Editing an antibody Fv against a high-potential iron-sulfur protein

The target is a high-potential iron-sulfur protein from a Vulcanimicrobiota bacterium, a member of a family of small electron carriers. The site addressed here consists mostly of loops, with a little helix.

Target sequence: MASFGGMVTRRSGAQSKATQASMRYQNTPNGSMHCALCRFFIPAHDANSNGSCQIVEGSISPNGYCIAFAAKSE

Starting antibody: VH: DVKLVESGGGLVKPGGSLKLSCAASGFTFSDYSMSWVRQTPEKRLEWVAIIFFDGGTTYYSDSVKGRFTISRDNAKNTLYLQMSSLKSEDTAMYYCTRNRRPQSAIGTIPYWGQGTSVTVSS VL: DIQMTQSPASLSASVGETVTITCRASGNINNALAWYQQKQGKSPQLLVYNAKKLADGVPSRFSGSGSGTQYSLKINSLQPEDFGSYYCQHEFLYPSTFGGGTKLEIK

The predicted pose of the binder on its target:
Amino acid sequence: MASFGGMVTRRSGAQSKATQASMRYQNTPNGSMHCALCRFFIPAHDANSNGSCQIVEGSISPNGYCIAFAAKSE
Amino acid sequence: DVKLVESGGGLVKPGGSLKLSCAASGFTFSDYSMSWVRQTPEKRLEWVAIIFFDGGTTYYSDSVKGRFTISRDNAKNTLYLQMSSLKSEDTAMYYCTRNRRPQSAIGTIPYWGQGTSVTVSS
Amino acid sequence: DIQMTQSPASLSASVGETVTITCRASGNINNALAWYQQKQGKSPQLLVYNAKKLADGVPSRFSGSGSGTQYSLKINSLQPEDFGSYYCQHEFLYPSTFGGGTKLEIK
């Protein structure tokens, strides 16, 4: 098929987030790993409330976990 | 030591098919997500596909989606790439790669095989 | 999809000089960035991950920096063995993409 000049049609530069299911999201930790320690986690103003994630869509518990976890200390 | 050995490359005509294999050793294969990365004759690196450690999720680059299938056989410690409807643009060195962390989707690549060459010539 | 723009495409420098290679991501990748070195005839080798962490065995004259969308690889006091090609890659989401590469020639 012909390319549209070889250009990506998306204008925002944003990447779509993954579904919670595809990243095996859970509301509980995996051992010591949990979203509050993840560099992709975006906390709410109240640190105990659900926030969001740069990788995974939807409401994210600070005590949750998914396989996209990346510790801030790495 | 981690070893990744690719095979199955060769010369093929456009529209043809080829199946690449990667024999893995030196680690618990089923713990790690695996990818294929290719390098074009112009020396560009292109990620091709990933299969997660549990075999349950795959992602493909747009350039190969619908034409290539990544798969793994955890009992044989082998990663595969089935390539179909090959185009001249698929000409590249194909590398088998392993992610850094076990049981993770994050794709840092400390381990690369030596590559197997695929030439699609019209 | 996140695109990686790497510059320069080629670079010449003398032994002992300091060089900097840059990558720009089209969206915030929050330090999910790796750098690879490839010597002629060899597979790529990981130099830096998480934007700033040196892989095992990588000399301290290499350093990664940056945040958000802007990242750099610096090589201090260039050595003859540093010639080759360098690539950045975002580790953020799929599809993953590489920068176009930088060929570093030592004079």

Heavy-chain residues carry the prefix H:, light-chain residues L:, and target residues none. Numbering is sequential along each chain rather than following an antibody scheme. Every structure and binding effect described here is computed, not measured.

At the start, the heavy chain covers Met23, Arg24 and the stretch from Ile67 to Phe69, while the light chain meets Gln15, Arg39, Phe40, Gln54 and Ile55. Each variant is built on and compared with the template, meaning the best design so far.

The first variant changes H:Phe53 to Tyr, adding a hydroxyl to a CDR-H2 ring that rests on Ile67. It is a far poorer predicted binder. No reliable pose emerges, so the contacts cannot explain why such a small addition costs so much.

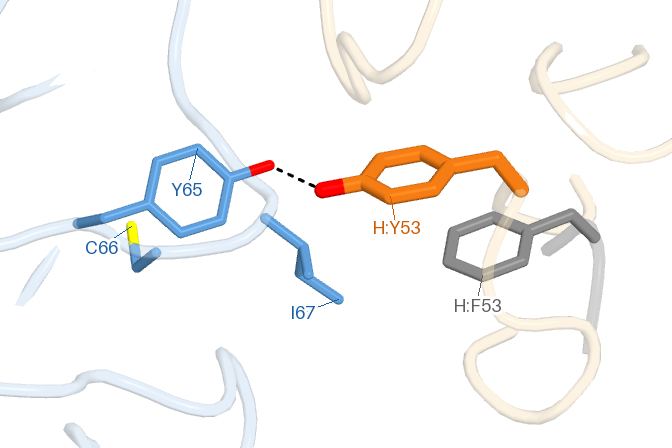
H:Phe53 to Tyr beside Tyr65, Cys66 and Ile67, with the old side chain in gray, the new one in orange and target residues in blue. Here and below, any dashes link polar atoms that lie close in one sampled model; the text follows the consensus of the predictions, so the two can differ.

Next come H:Ser104 to His and L:Phe92 to Asp. The serine, in CDR-H3, grazes Ile67, and the phenylalanine, in CDR-L3, packs against Phe40, Gln54 and Ile55. By the score, the pair is far inferior, and the model cannot place it with confidence. A carboxylate in a largely nonpolar patch is a plausible cause, though the bulkier histidine may contribute.

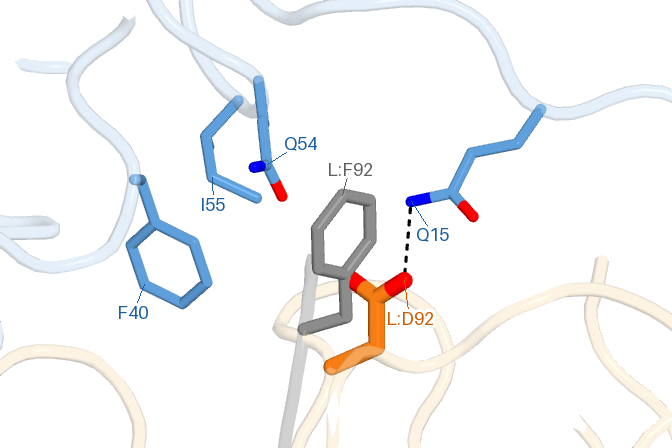
L:Phe92 to Asp with Gln15, Phe40, Gln54 and Ile55.

Another variant combines H:Ser104 to Ala, at the edge of Ile67, with L:Gly27 to Leu, at a CDR-L1 position without steady target contact. This is a much poorer predicted binder, and its pose is uncertain. Losing the serine hydroxyl or the backbone freedom of glycine could each be responsible.

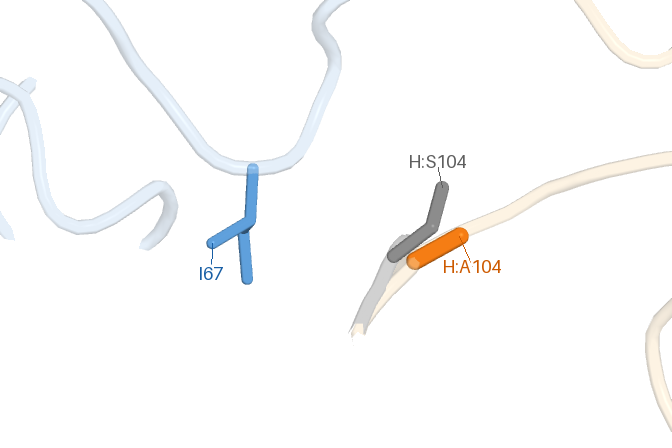
H:Ser104 to Ala near Ile67, overlaid on the template's pose.

The edit H:Arg101 to Leu replaces a CDR-H3 residue that hydrogen bonds to the backbone of Phe69. The variant is inferior by the score and has no dependable pose. A leucine side chain cannot donate a hydrogen bond, which probably accounts for the loss.

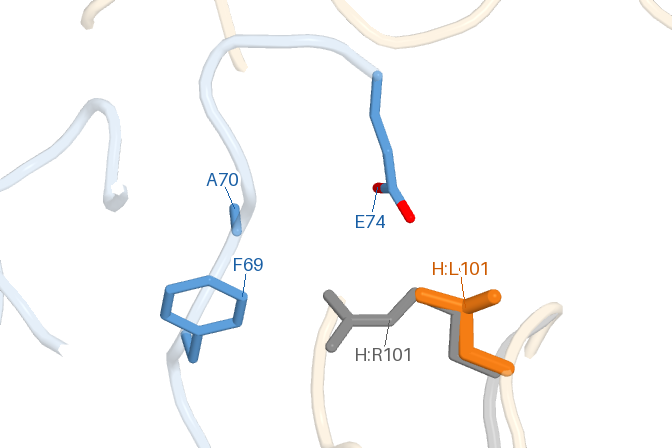
H:Arg101 to Leu near Phe69, Ala70 and Glu74, overlaid on the template's pose.

H:Ala105 to Gly is tried with L:Asn50 to Gln. The alanine, in CDR-H3, packs on Met23 and Ile67 and shares a backbone hydrogen bond with Ile67. The asparagine, in CDR-L2, lies against Arg39 and hydrogen bonds to it and to the Glu74 backbone. A far poorer predicted binder results, with no settled placement. Glycine removes a packing methyl and loosens the loop, while glutamine pushes the amide outward, so either edit could be at fault.

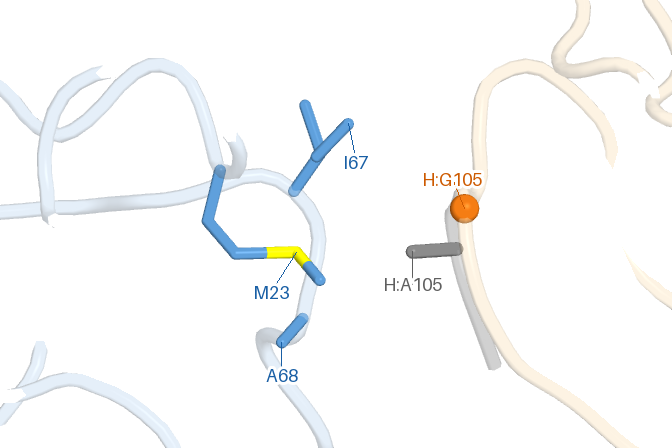
H:Ala105 to Gly near Met23, Ile67 and Ala68, overlaid on the template's pose.

H:Phe53 to Tyr returns, now with L:Phe92 to Leu. The two old rings touch Ile67 and the patch of Phe40, Gln54 and Ile55, respectively. This variant is a better predicted binder and becomes the template. Both new residues keep those contacts, and L:Pro95 gains a backbone hydrogen bond to Gln15. Since the tyrosine alone fares badly, the benefit presumably comes from the leucine or the combination. A smaller nonpolar side chain may let CDR-L3 settle more comfortably.

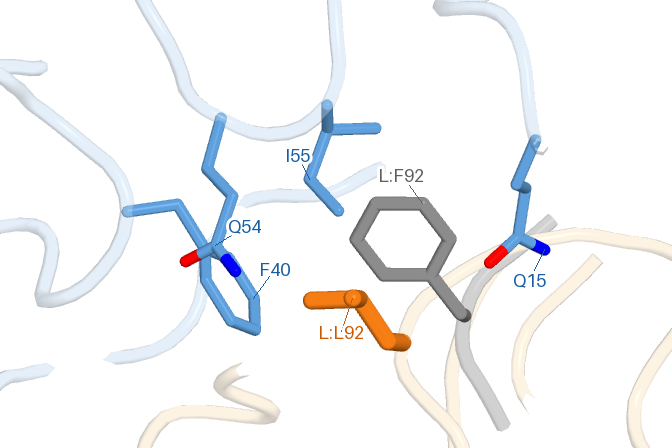
L:Phe92 to Leu with Gln15, Phe40, Gln54 and Ile55.

The following variant pairs H:Gly56 to Tyr with H:Ala105 to Ile. The glycine, in CDR-H2, only brushes Arg24, whereas the alanine sits against Met23 and Ile67. It proves far inferior by the score and yields no trustworthy pose. Both edits add bulk, which might pry apart the backbone hydrogen bond with Ile67 or distort CDR-H2.

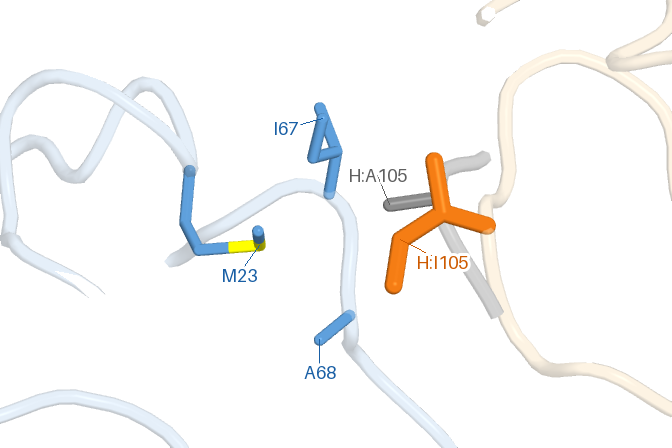
H:Ala105 to Ile with Met23, Ile67 and Ala68.

L:Asn50 to Arg alters a residue that, in this template, packs on Arg39 and hydrogen bonds to it. The result is a poorer predicted binder. The arginine makes a salt bridge with Glu74 but also brings its positive charge close to Arg39. Hydrogen bonds from L:Asn30 to Gln54 and from the L:Asn31 backbone to Arg39 disappear. Repulsion and these losses appear to outweigh the salt bridge.

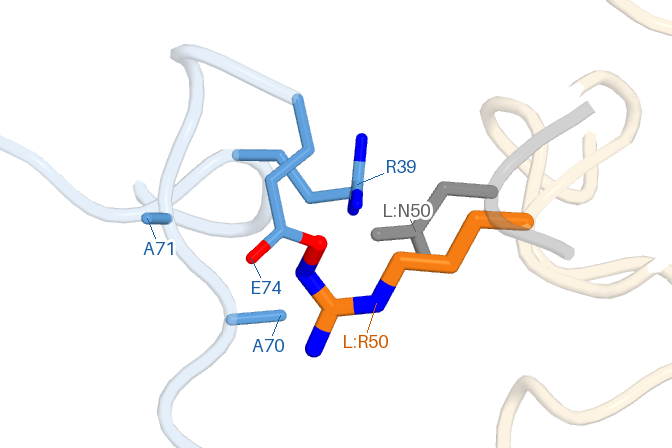
L:Asn50 to Arg with Arg39, Ala70, Ala71 and Glu74.

In CDR-L3, L:Leu93 to Pro replaces a side chain that packs on Ile55. This variant is superior by the score and takes over as the template. Proline itself hardly reaches Ile55, but its neighbors rearrange: L:Leu92 trades Gln54 for Ala68, and L:Tyr94 now packs on Met23. Backbone hydrogen bonds from L:Asp1 to Ala14 and from L:Pro95 to Gln15 are lost. Proline restricts the backbone, so the gain may come from holding the loop in a shape that suits the nonpolar surface.

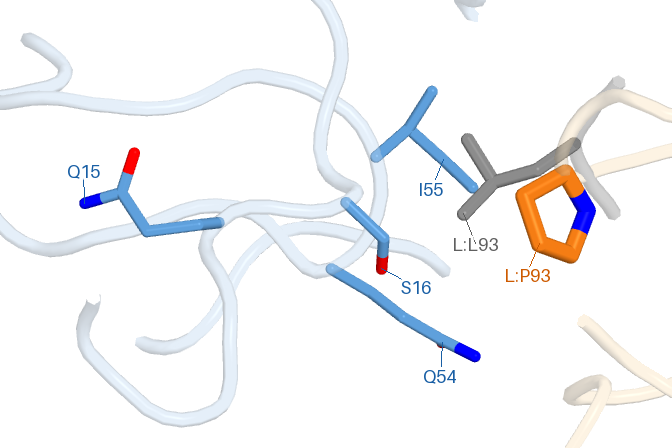
L:Leu93 to Pro with Gln15, Ser16, Gln54 and Ile55.

H:Ala105 to Ser, beside Met23 and Ile67, is then combined with L:Asn30 to Asp. This CDR-L1 asparagine packs on Arg39 and Phe40 and hydrogen bonds to the Arg39 backbone. The variant is a far poorer predicted binder, without a convincing pose. Serine puts a hydroxyl against nonpolar side chains and aspartate removes a hydrogen-bond donor, but this pair cannot show which matters.

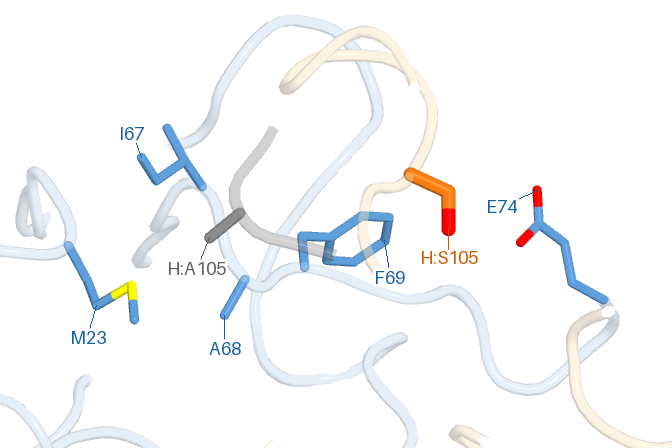
H:Ala105 to Ser near Met23, Ile67, Ala68, Phe69 and Glu74, overlaid on the template's pose.

H:Tyr59 to Gln accompanies L:Asn30 to Val. The tyrosine, in CDR-H2, hydrogen bonds to Ser22 and packs on Met23, while the asparagine holds Arg39 and Phe40. Together the edits are far inferior by the score. Glutamine keeps Met23 but loses Ser22, and valine touches Phe40 and Gln54 but leaves Arg39. L:Asn28 loses its backbone hydrogen bond to Gln54, and L:Ala32 comes off Phe40. New packing of H:Ile106 on Ala70 seemingly cannot repay losses on both chains.

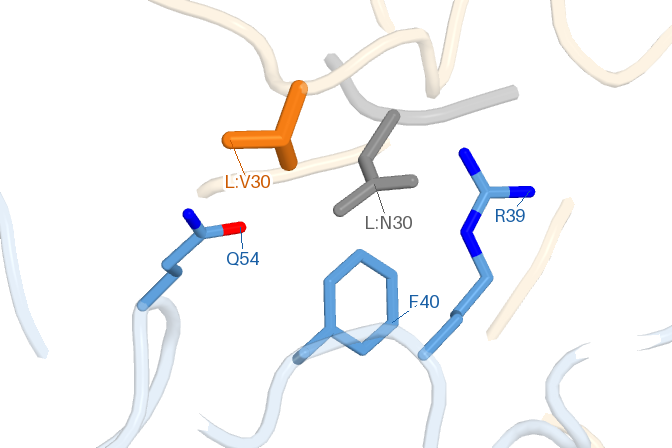
L:Asn30 to Val with Arg39, Phe40 and Gln54.

L:Asn30 to Asp is now tested alone, at the same contact with Arg39 and Phe40. It gives a much poorer predicted binder with no reliable pose, so this edit suffices for a large loss without H:Ser105. An acid near an arginine looks attractive, but the hydrogen bond here is to the backbone. Aspartate probably cannot replace the amide as a donor to a carbonyl.

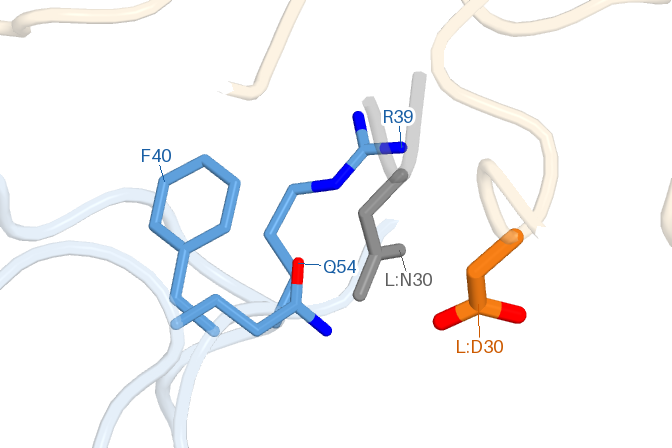
L:Asn30 to Asp with Arg39, Phe40 and Gln54.

The next variant makes two edits, H:Ile106 to Val and L:Tyr94 to His. The isoleucine, in CDR-H3, packs on Ala68, and the tyrosine, in CDR-L3, on Met23. It is a better predicted binder, and both edits pass into the template. Valine only skims Ile67, Ala68 and Phe69, and histidine has no steady target contact. H:Tyr59 also loses its hydrogen bond to Ser22, and L:Leu92 leaves Ile55. These contacts do not explain the gain, and neither edit can be credited alone.

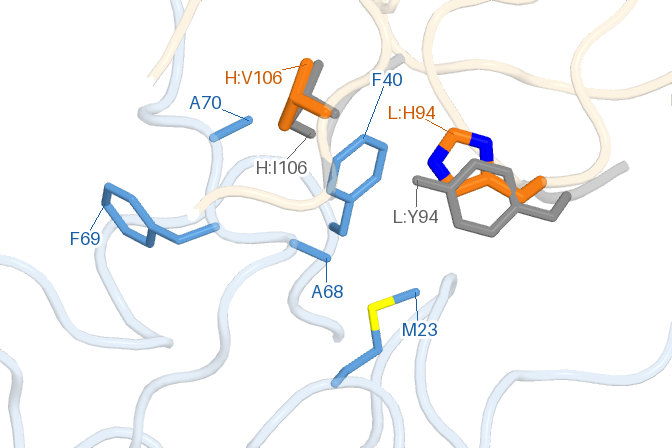
H:Ile106 to Val and L:Tyr94 to His with Met23, Phe40, Ala68, Phe69 and Ala70.

H:Thr57 to His changes a CDR-H2 residue that hydrogen bonds to Arg24 and the Ser22 backbone. The score puts this variant far below the template. Histidine packs on Ser22 but makes neither bond, suggesting that the short reach of the threonine hydroxyl suits this spot.

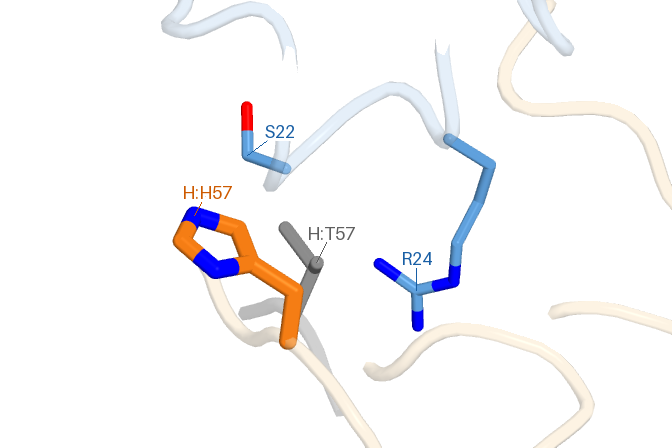
H:Thr57 to His with Ser22 and Arg24.

L:Asn30 to Leu swaps the amide for a nonpolar group of similar size. In this template the asparagine packs on Arg39 and Phe40 and hydrogen bonds to Gln54 and, through the backbone, to Arg39. The variant is a far poorer predicted binder. Leucine touches Phe40 and Gln54 but loses Arg39 and both hydrogen bonds. Taken with aspartate and valine, this suggests that the position needs a neutral polar amide.

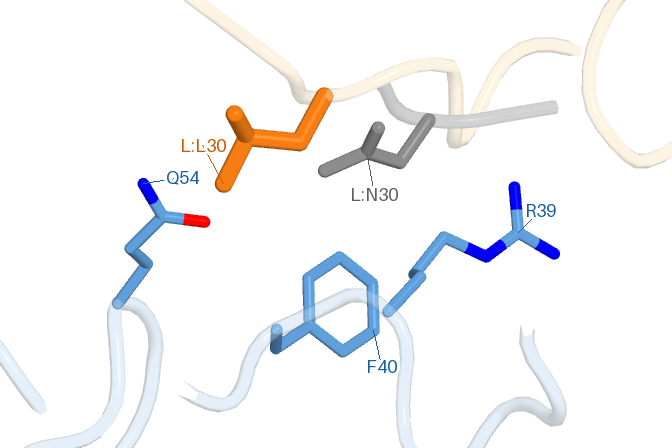
L:Asn30 to Leu with Arg39, Phe40 and Gln54.

The best design overall carries H:Phe53 to Tyr, H:Ile106 to Val, L:Phe92 to Leu, L:Leu93 to Pro and L:Tyr94 to His. It is a far better predicted binder than the starting antibody, although its modelled interface is only moderately confident.

Final antibody: VH: DVKLVESGGGLVKPGGSLKLSCAASGFTFSDYSMSWVRQTPEKRLEWVAIIFYDGGTTYYSDSVKGRFTISRDNAKNTLYLQMSSLKSEDTAMYYCTRNRRPQSAVGTIPYWGQGTSVTVSS VL: DIQMTQSPASLSASVGETVTITCRASGNINNALAWYQQKQGKSPQLLVYNAKKLADGVPSRFSGSGSGTQYSLKINSLQPEDFGSYYCQHELPHPSTFGGGTKLEIK

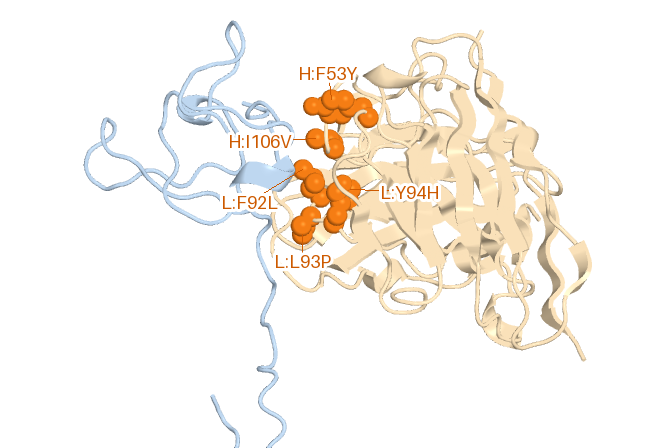
The final complex, with the target in pale blue, the antibody in pale orange and side chains that differ from the start as orange spheres.

On the heavy chain, the predictions favor nonpolar cover for Met23 and Ile67, supplied by the rings of H:Phe52, H:Tyr53 and H:Tyr59 and by the small H:Ala105. Polar contacts surround this patch: H:Asp54 forms a salt bridge with Arg24, H:Thr57 bonds to Arg24 and Ser22, and H:Ser104 and H:Arg101 bond to the backbone of Ile67 and Phe69. Every variant that replaces H:Ser104 or H:Ala105 fares badly, though always alongside a second edit.

On the light chain, they favor neutral amides at L:Asn30 and L:Asn50 beside Arg39, with L:Leu92 against Phe40 and Ala68 and the rigid L:Pro93 beside Ile55. They disfavor an acid or a nonpolar side chain at L:30, a positive charge at L:50, a bulky ring at H:57, leucine at H:101 and probably a charge at L:92. Overall, the predictions favor keeping these hydrogen bonds while fitting compact side chains around the nonpolar surface.